Side-chain replacements in a minibinder for a CheY-like protein

The target is a CheY-like chemotaxis protein from Parvularcula, or possibly one domain of it.

Target sequence: MNPLAYFASNDSGFPAFGSSADEPADLTALRGKRVLLVEDEALVAMELELAIENVGAEVIGPASTLARAEEATRAERIDAAILDINLNGQDVFPVADYLVARGIPFVFQTGHGQRRDLVERYPDVPICKKPQPSSAVLQALGEVVRRRSQPS

Starting binder sequence: MSVKEVVEEAMKEAEDYAEQFLYADNSIIRMYIRHYLRKGLKKYGVKVSEEEFDRLSEELFEAFLEKLEEIRRRRQ

Predicted starting complex, target first:
């Protein structure tokens, strides 16, 4: 199936664009953004990639390890990020610290029992508890992106 | 960029997670592979027919299975 050869085809497994009359402003804020995705579980990464593309954003990655995520932060311009806390037993904190230093908005995804250190270390970063729908993760990301891009 | 180069890049991206598919159903692997093929074609603006997409998807799937066998051999 090739959506590029069949414009107007609705064969992606997601609703066609333009079918939502009340698309949240948070998701609209992600259009055209370059989103770093750090996720070590392949199918979760794919699911989030599809969701990111569906709202009109570009995916940087996905990065399955801390090392690959760090490479991406240096090789690519990044507008926003979604970070899984645990990457095959490694903490994502070096990447999170890099993003904070650059003023790049991001959200965490976390499993059970991992929240205490995040709240203390990153008090202003949203934390999405797994399992959670991809749309909810994107809404949280869009909210922080929108706050950073509003004129002051 | 040629179709062949797009397929090669798609394979390289998909391989990053290959170990997680050692025991996955073929249908799940095919869904995963088609995602990366579609991503690569879109990234480089390469257009192919639906029939050609399906053929390339199966070629990529077969290459991915060979990678899985390679990983299995290393693990014994």
């Amino acid at each position: 199936m090739n959506p590029l050869a069949y414009f107007a085809s609705n064969d992606s497994g997601f609703p066609a664009f333009g079918s939502s009359a009340d698309e949240p402003a948070d998701l609209t804020a992600l259009r055209g953004k370059r989103v770093l995705l750090v996720e070590d579980e392949a199918l979760v990464a794919m699911e989030l990639e599809l969701a990111i593309e569906n709202v009109g954003a570009e995916v940087i990655g996905p990065a399955s390890t801390l090392a690959r995520a760090e490479e991406a932060t240096r090789a690519e311009r990044i507008d926003a990020a979604i970070l899984d806390i645990n990457l095959n037993g490694q903490d994502v904190f070096p990447v999170a610290d890099y993003l904070v230093a650059r003023g790049i908005p991001f959200v965490f995804q976390t499993g059970h029992g991992q929240r205490r250190d995040l709240v203390e270390r990153y008090p202003d970063v949203p934390i999405c508890k797994k399992p959670q729908p991809s749309s909810a993760v994107l809404q949280a990301l869009g909210e922080v992106v929108r706050r950073r891009s509003q004129p002051s | 960029m040629s179709v062949k180069e797009v397929v090669e890049e798609a394979m390289k991206e998909a391989e990053d997670y290959a170990e997680q598919f050692l025991y996955a159903d073929n249908s799940i692997i095919r869904m995963y592979i088609r995602h990366y093929l579609r991503k690569g074609l879109k990234k480089y603006g390469v257009k192919v027919s639906e029939e050609e997409f399906d053929r390339l998807s199966e070629e990529l799937f077969e290459a991915f299975l060979e990678k899985l066998e390679e990983i299995r051999r290393r693990r014994q």

All structures and outcomes here come from computation, and none from experiment.

Step 1. The starting design is the first incumbent, the best design so far. How does it respond to replacing Gln20, in its first helix, with Asn?

Result: The replacement is predicted to be harmless, but the incumbent stays. Gln20 hydrogen-bonds to the backbone of target Asp40 and Ala42 and rests against Glu41. The shorter Asn keeps only the bond to Ala42 and leans on that residue, which appears to suffice.

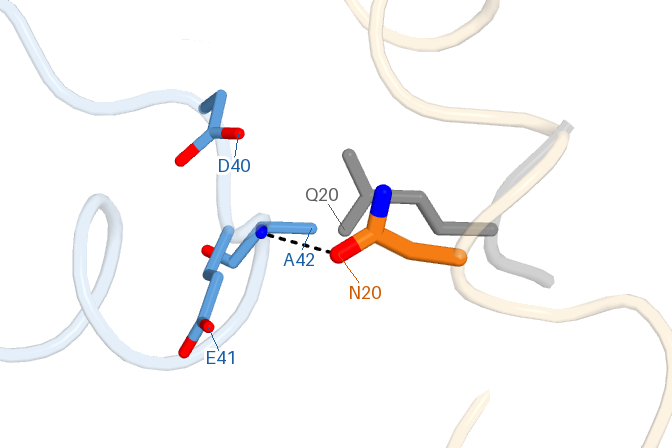
Gln20 to Asn near Asp40, Glu41 and Ala42, with the old side chain gray, the new one orange and the target's residues blue. In every panel, a dashed line is a polar contact in that particular model; some don't hold up in repeat predictions, and the text doesn't count them.

Step 2. What follows from changing the neighboring Phe21 to His?

Result: Predicted affinity is much lower, and the variant has no reliable modelled pose. Phe21 lies against target Ala42 and Leu43, a nonpolar patch that probably suits a benzene ring better than a polar imidazole.

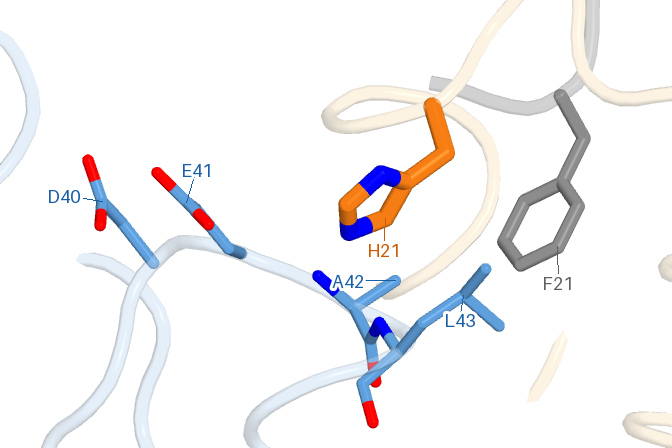
Phe21 to His, overlaid on the earlier pose, with target Asp40, Glu41, Ala42 and Leu43.

Step 3. How does Tyr36 to Ala, in the binder's second helix, fare?

Result: It ranks better and becomes the incumbent. Tyr36 hydrogen-bonds to target Glu49, whereas Ala makes no lasting contact. The binder shifts: its Asp16 loses a hydrogen bond to target Ser64 and its packing against Arg68, and its Tyr17 leaves target Ala45. These losses do not explain the gain, though removing the ring may let the helices settle more comfortably.

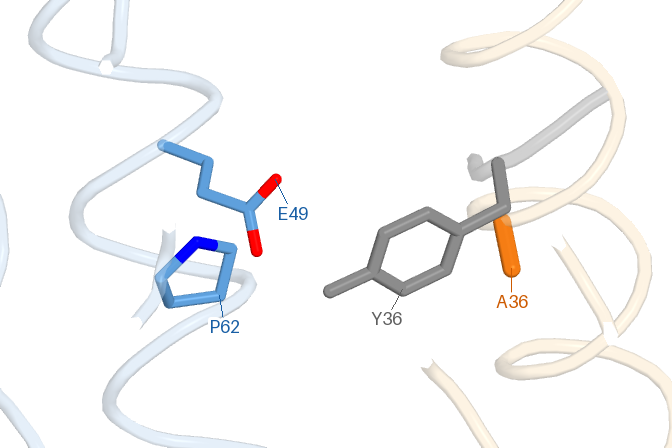
Tyr36 to Ala beside target Glu49 and Pro62.

Step 4. What happens when Tyr17 goes to Ser and Gln20 to His, both in the first helix?

Result: The pair is predicted to be very harmful, leaving no trustworthy pose. Tyr17 hydrogen-bonds to the backbone of target Glu39 and touches Asp40, Glu41, Ala42, Pro62 and Ser64. Ser is too small to span that surface, but Gln20's backbone bonds are also at stake, so this step cannot apportion the blame.

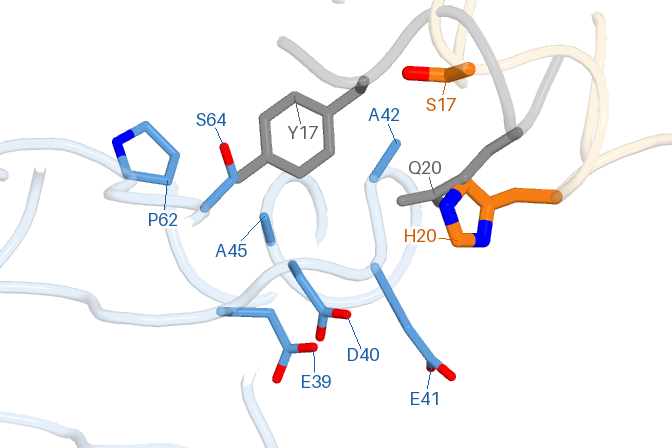
Tyr17 to Ser and Gln20 to His, with target Glu39 through Ala42, Ala45, Pro62 and Ser64.

Step 5. And what does Gln20 to His do alone?

Result: It ranks worse. His touches target Asp40 and bonds to its backbone, but gives up Glu41 and the bond to Ala42. Asn keeps the Ala42 bond at no cost, suggesting that this is the more valuable one. The milder loss here also implies that Ser17 contributes to the outcome of step 4.

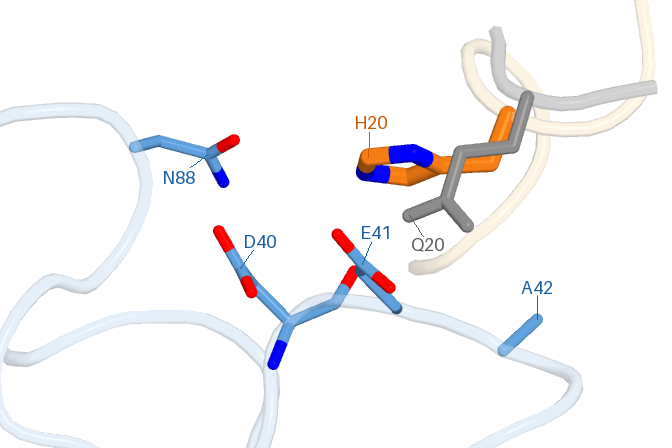
Gln20 to His near target Asp40, Glu41, Ala42 and Asn88.

Step 6. What is the effect of Lys39 to Met, in the binder's second helix?

Result: This is expected to enhance affinity, and the variant takes over as incumbent. Lys39 forms a salt bridge with target Glu49 and a hydrogen bond to the Gly61 backbone. Met trades both for packing against target Glu53, which the binder's Lys42 now touches too. Perhaps the old polar contacts do not repay the cost of stripping water from a charged group.

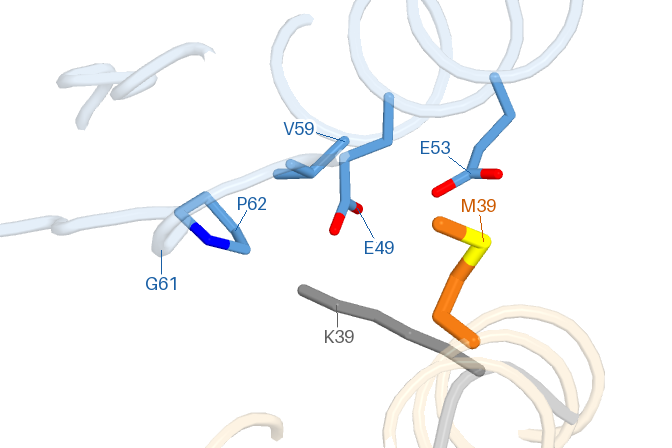
Lys39 to Met among target Glu49, Glu53, Val59, Gly61 and Pro62.

Step 7. How does the design take Asp16 to Val, in the first helix?

Result: It ranks far worse. Asp16 forms a salt bridge with target Arg68, while Val offers only a main-chain hydrogen bond to Ser64. Binder Tyr17 regains target Ala45, but binder Gln20, Met31 and Lys42 lose, respectively, target Glu41, Met46 and the salt bridge to Glu53. The Asp16 charge pair may therefore help position the whole binder.

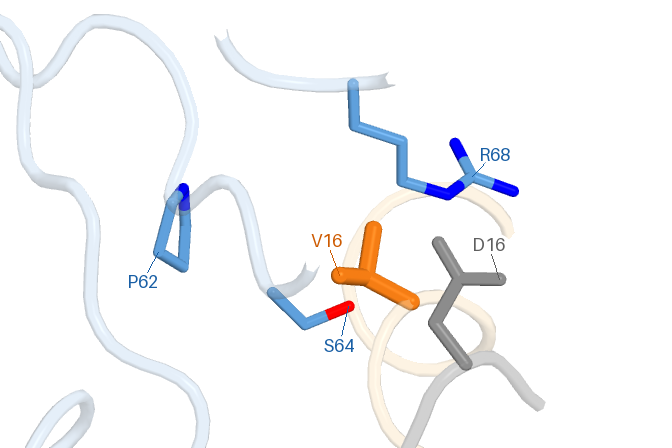
Asp16 to Val with target Pro62, Ser64 and Arg68.

Step 8. Where does His35 to Phe, in the second helix, leave the design?

Result: Predicted affinity is lower. Both rings sit against target Met46, Glu49 and Leu50, but only His can hydrogen-bond to Glu49. That carboxylate seems to need a polar partner within the otherwise greasy contact.

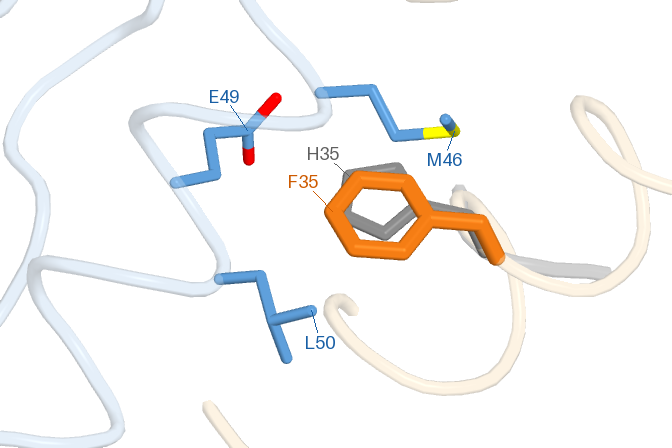
His35 to Phe against target Met46, Glu49 and Leu50.

Step 9. What comes of changing the binder's Met39 to His?

Result: The replacement is predicted to be harmful. His gains a hydrogen bond to target Glu49, but the packing against Glu53 disappears, both here and at binder Lys42. As with Lys39, reaching Glu49 from this position appears to be a poor trade.

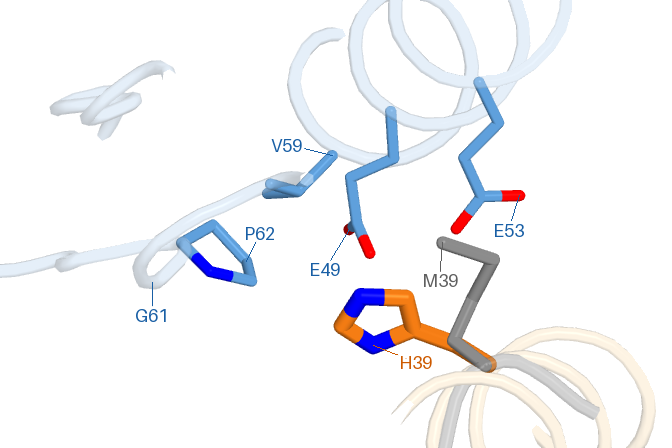
Met39 to His among target Glu49, Glu53, Val59, Gly61 and Pro62.

Step 10. How do Tyr32 to Ile and His35 to Ile, both in the second helix, fare together?

Result: The variant ranks worse. It adopts a different pose, in which Ile35 meets target Leu43, Met46 and Glu47, and the His35 bond to Glu49 is gone. Tyr32 grazes target Ala42 and Met46, while Ile32 just brushes Leu43. The lost bond echoes step 8, but neither replacement is isolated here.

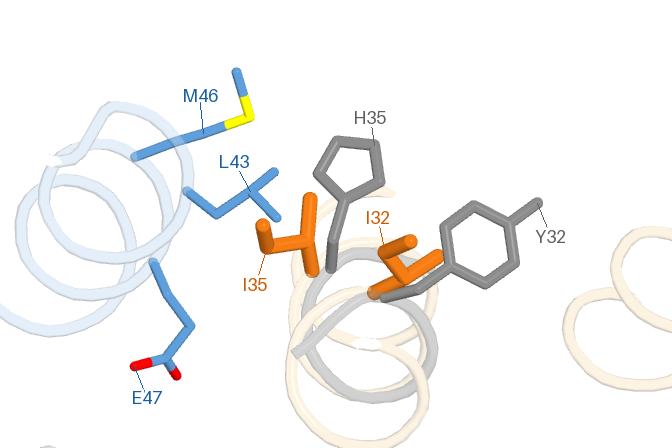
His35 to Ile and Tyr32 to Ile, with the old binder overlaid on the new pose, near target Leu43, Met46 and Glu47.

Step 11. What does Tyr17 to Phe do in the first helix?

Result: It is expected to reduce affinity. Phe preserves the ring's contacts and adds target Ala45, yet has no hydroxyl to bond to the Glu39 backbone. That hydrogen bond evidently matters in the model beyond the packing.

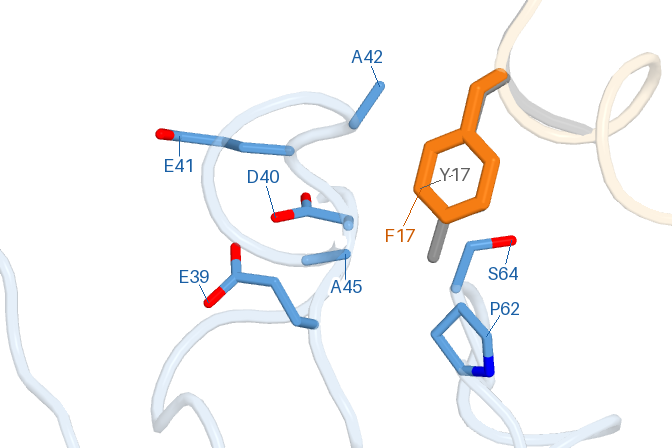
Tyr17 to Phe with target Glu39 through Ala42, Ala45, Pro62 and Ser64.

Step 12. What if the second helix receives both Ile28 to Lys and Met39 to Ala?

Result: Predicted affinity is about the same, so the incumbent stands. Ile28 has no persistent target contact, and Lys28 only skims target Leu43. Ala39 is marginally in reach of target Glu49 and Glu53, and binder Lys42 loses its salt bridge to Glu53. Met's packing may be dispensable, unless Lys28 compensates for it.

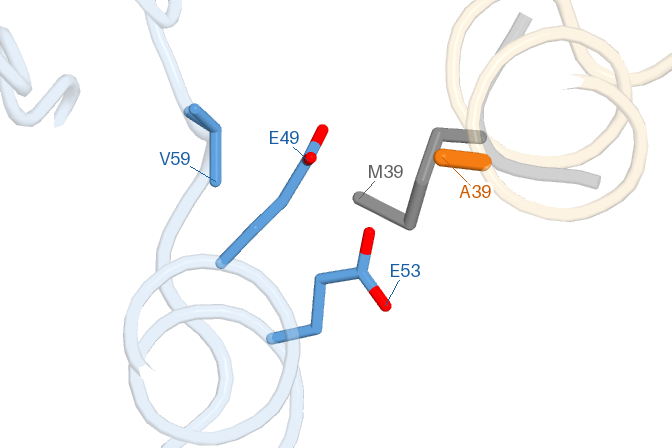
Met39 to Ala near target Glu49, Glu53 and Val59.

Step 13. How does the binder's Met39 to Tyr compare with the incumbent?

Result: It ranks much worse. Tyr still touches target Glu53, and also reaches Val59 and hydrogen-bonds to its backbone. The added contacts do not account for the drop. Since His also does poorly, a rigid ring may fit this spot badly.

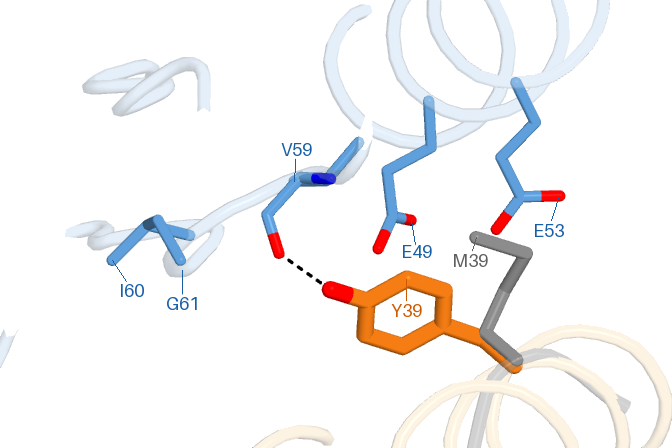
Met39 to Tyr with target Glu49, Glu53, Val59, Ile60 and Gly61.

Step 14. What is the outcome of Tyr32 to Asn, in the second helix?

Result: It is predicted to be very harmful. Tyr32 has only glancing contact with target Ala42 and Met46, Asn has none that persists, and binder Tyr17 picks up target Ala45. Such small changes hardly explain the loss. The ring might brace the binder's own interface residues.

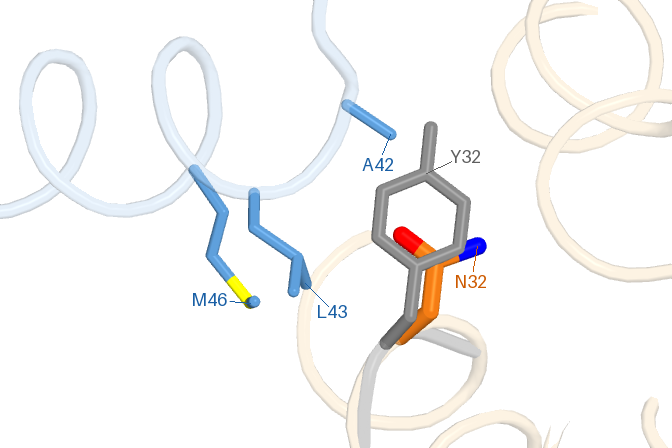
Tyr32 to Asn near target Ala42, Leu43 and Met46.

Step 15. And how does Tyr32 to Leu fare?

Result: Predicted affinity is again far lower. Leu makes no stable contact with the target. Binder Tyr17 gains target Ala45, while binder Gln20 and Lys42 lose their packing against target Glu41 and Glu53. Both a polar and a nonpolar substitute do badly, so Tyr's size and shape probably count for more than hydrophobicity.

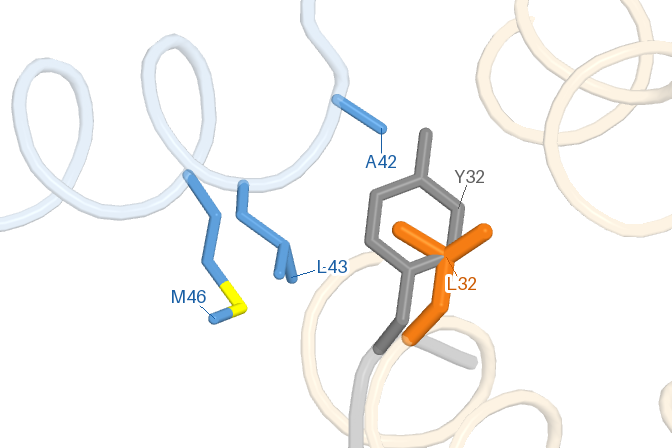
Tyr32 to Leu near target Ala42, Leu43 and Met46.

Step 16. What does the binder's Lys42 to Arg do, further along the second helix?

Result: The replacement is predicted to be harmless, and the incumbent is retained. Arg lies along target Glu53 and forms a salt bridge with it, just as Lys does. Either long, positive side chain seems to serve.

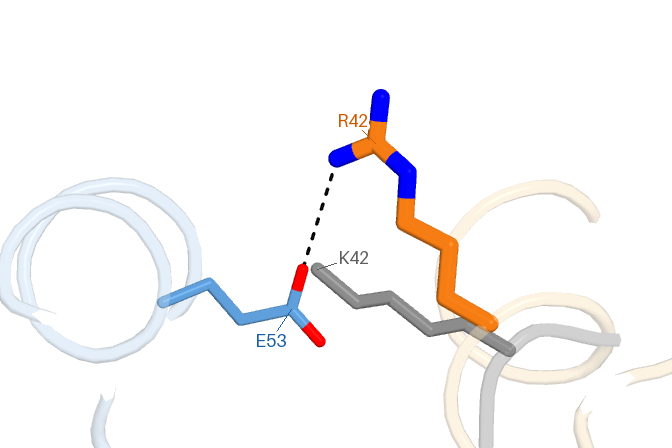
Lys42 to Arg beside target Glu53.

Step 17. What happens when Glu9 to Lys joins Gln20 to Asn in the first helix?

Result: The pair is predicted to be helpful and gives a new incumbent. Asn20 again concentrates on target Ala42, touching it and bonding to its backbone, and binder Tyr17 regains target Ala45. Neither Glu9 nor Lys9 makes steady contact, though the charge reversal could suit this acidic target face from a distance. Asn20 is neutral in step 1, but on a different background, so the credit cannot be assigned.

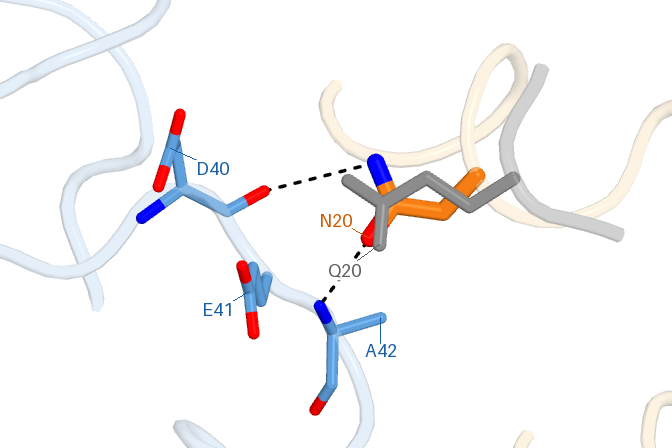
Gln20 to Asn with target Asp40, Glu41 and Ala42.

Step 18. How does Met39 to Tyr fare on this incumbent?

Result: It ranks far worse here too. Tyr extends beyond target Glu53 to Glu49 and Val59, and binder Lys43 gains contact with target Glu58 and a bond to the Val59 backbone. Binder His35, however, loses its packing against target Glu49. The ring may be crowding a more useful contact.

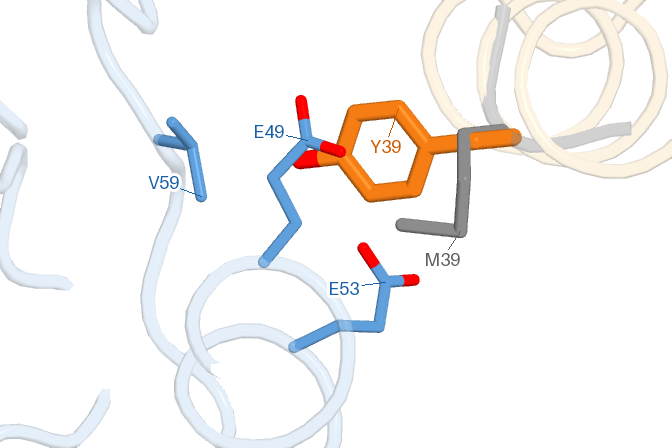
Met39 to Tyr, with the old binder overlaid on the new pose, near target Glu49, Glu53 and Val59.

Step 19. What follows from Tyr32 to Trp, in the second helix, with Lys67 to Arg, in the third?

Result: The pair is expected to reduce affinity and is not kept. Tyr32 rests against target Ala42 in this incumbent, and so does Trp, while neither Lys67 nor Arg engages the target. The contacts leave the loss unexplained. Trp may be too bulky, but it is not tested alone.

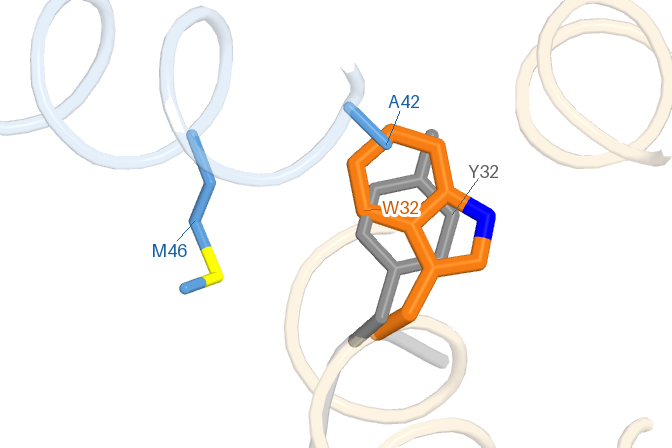
Tyr32 to Trp near target Ala42 and Met46.

The best design overall is the incumbent from step 17, carrying Glu9 to Lys, Gln20 to Asn, Tyr36 to Ala and Lys39 to Met. It ranks far better than the start, and its interface is predicted with confidence.

Final binder sequence: MSVKEVVEKAMKEAEDYAENFLYADNSIIRMYIRHALRMGLKKYGVKVSEEEFDRLSEELFEAFLEKLEEIRRRRQ

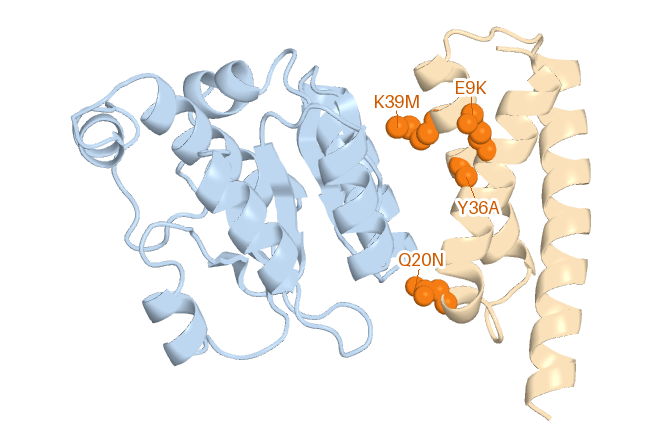
The final complex, with the target pale blue, the binder pale orange and the side chains that differ from the start as orange spheres.

For the binder's first helix, the predictions favor Asp16 opposite target Arg68, and Tyr17 with its ring spread over the target's loops and its hydroxyl on the Glu39 backbone. They favor an amide at position 20 that bonds to the backbone of target Ala42, and the nonpolar ring of Phe21 against target Ala42 and Leu43.

In the second helix they favor Tyr32, despite its sparse contacts, and His35, which both covers target Met46 and Leu50 and bonds to Glu49. Met31 also touches target Met46, but is never varied. Binder position 36 does better with Ala than Tyr, position 39 suits the flexible, uncharged Met, and position 42 takes Lys or Arg facing target Glu53.

The predictions argue against His at binder positions 20 and 21, rings at 39, smaller side chains at 32, and giving up the polar groups at 16, 17 and 35. Extra contacts alone are no guide, since hydrogen bonds to target Glu49 from positions 36 and 39 both come with lower predicted affinity.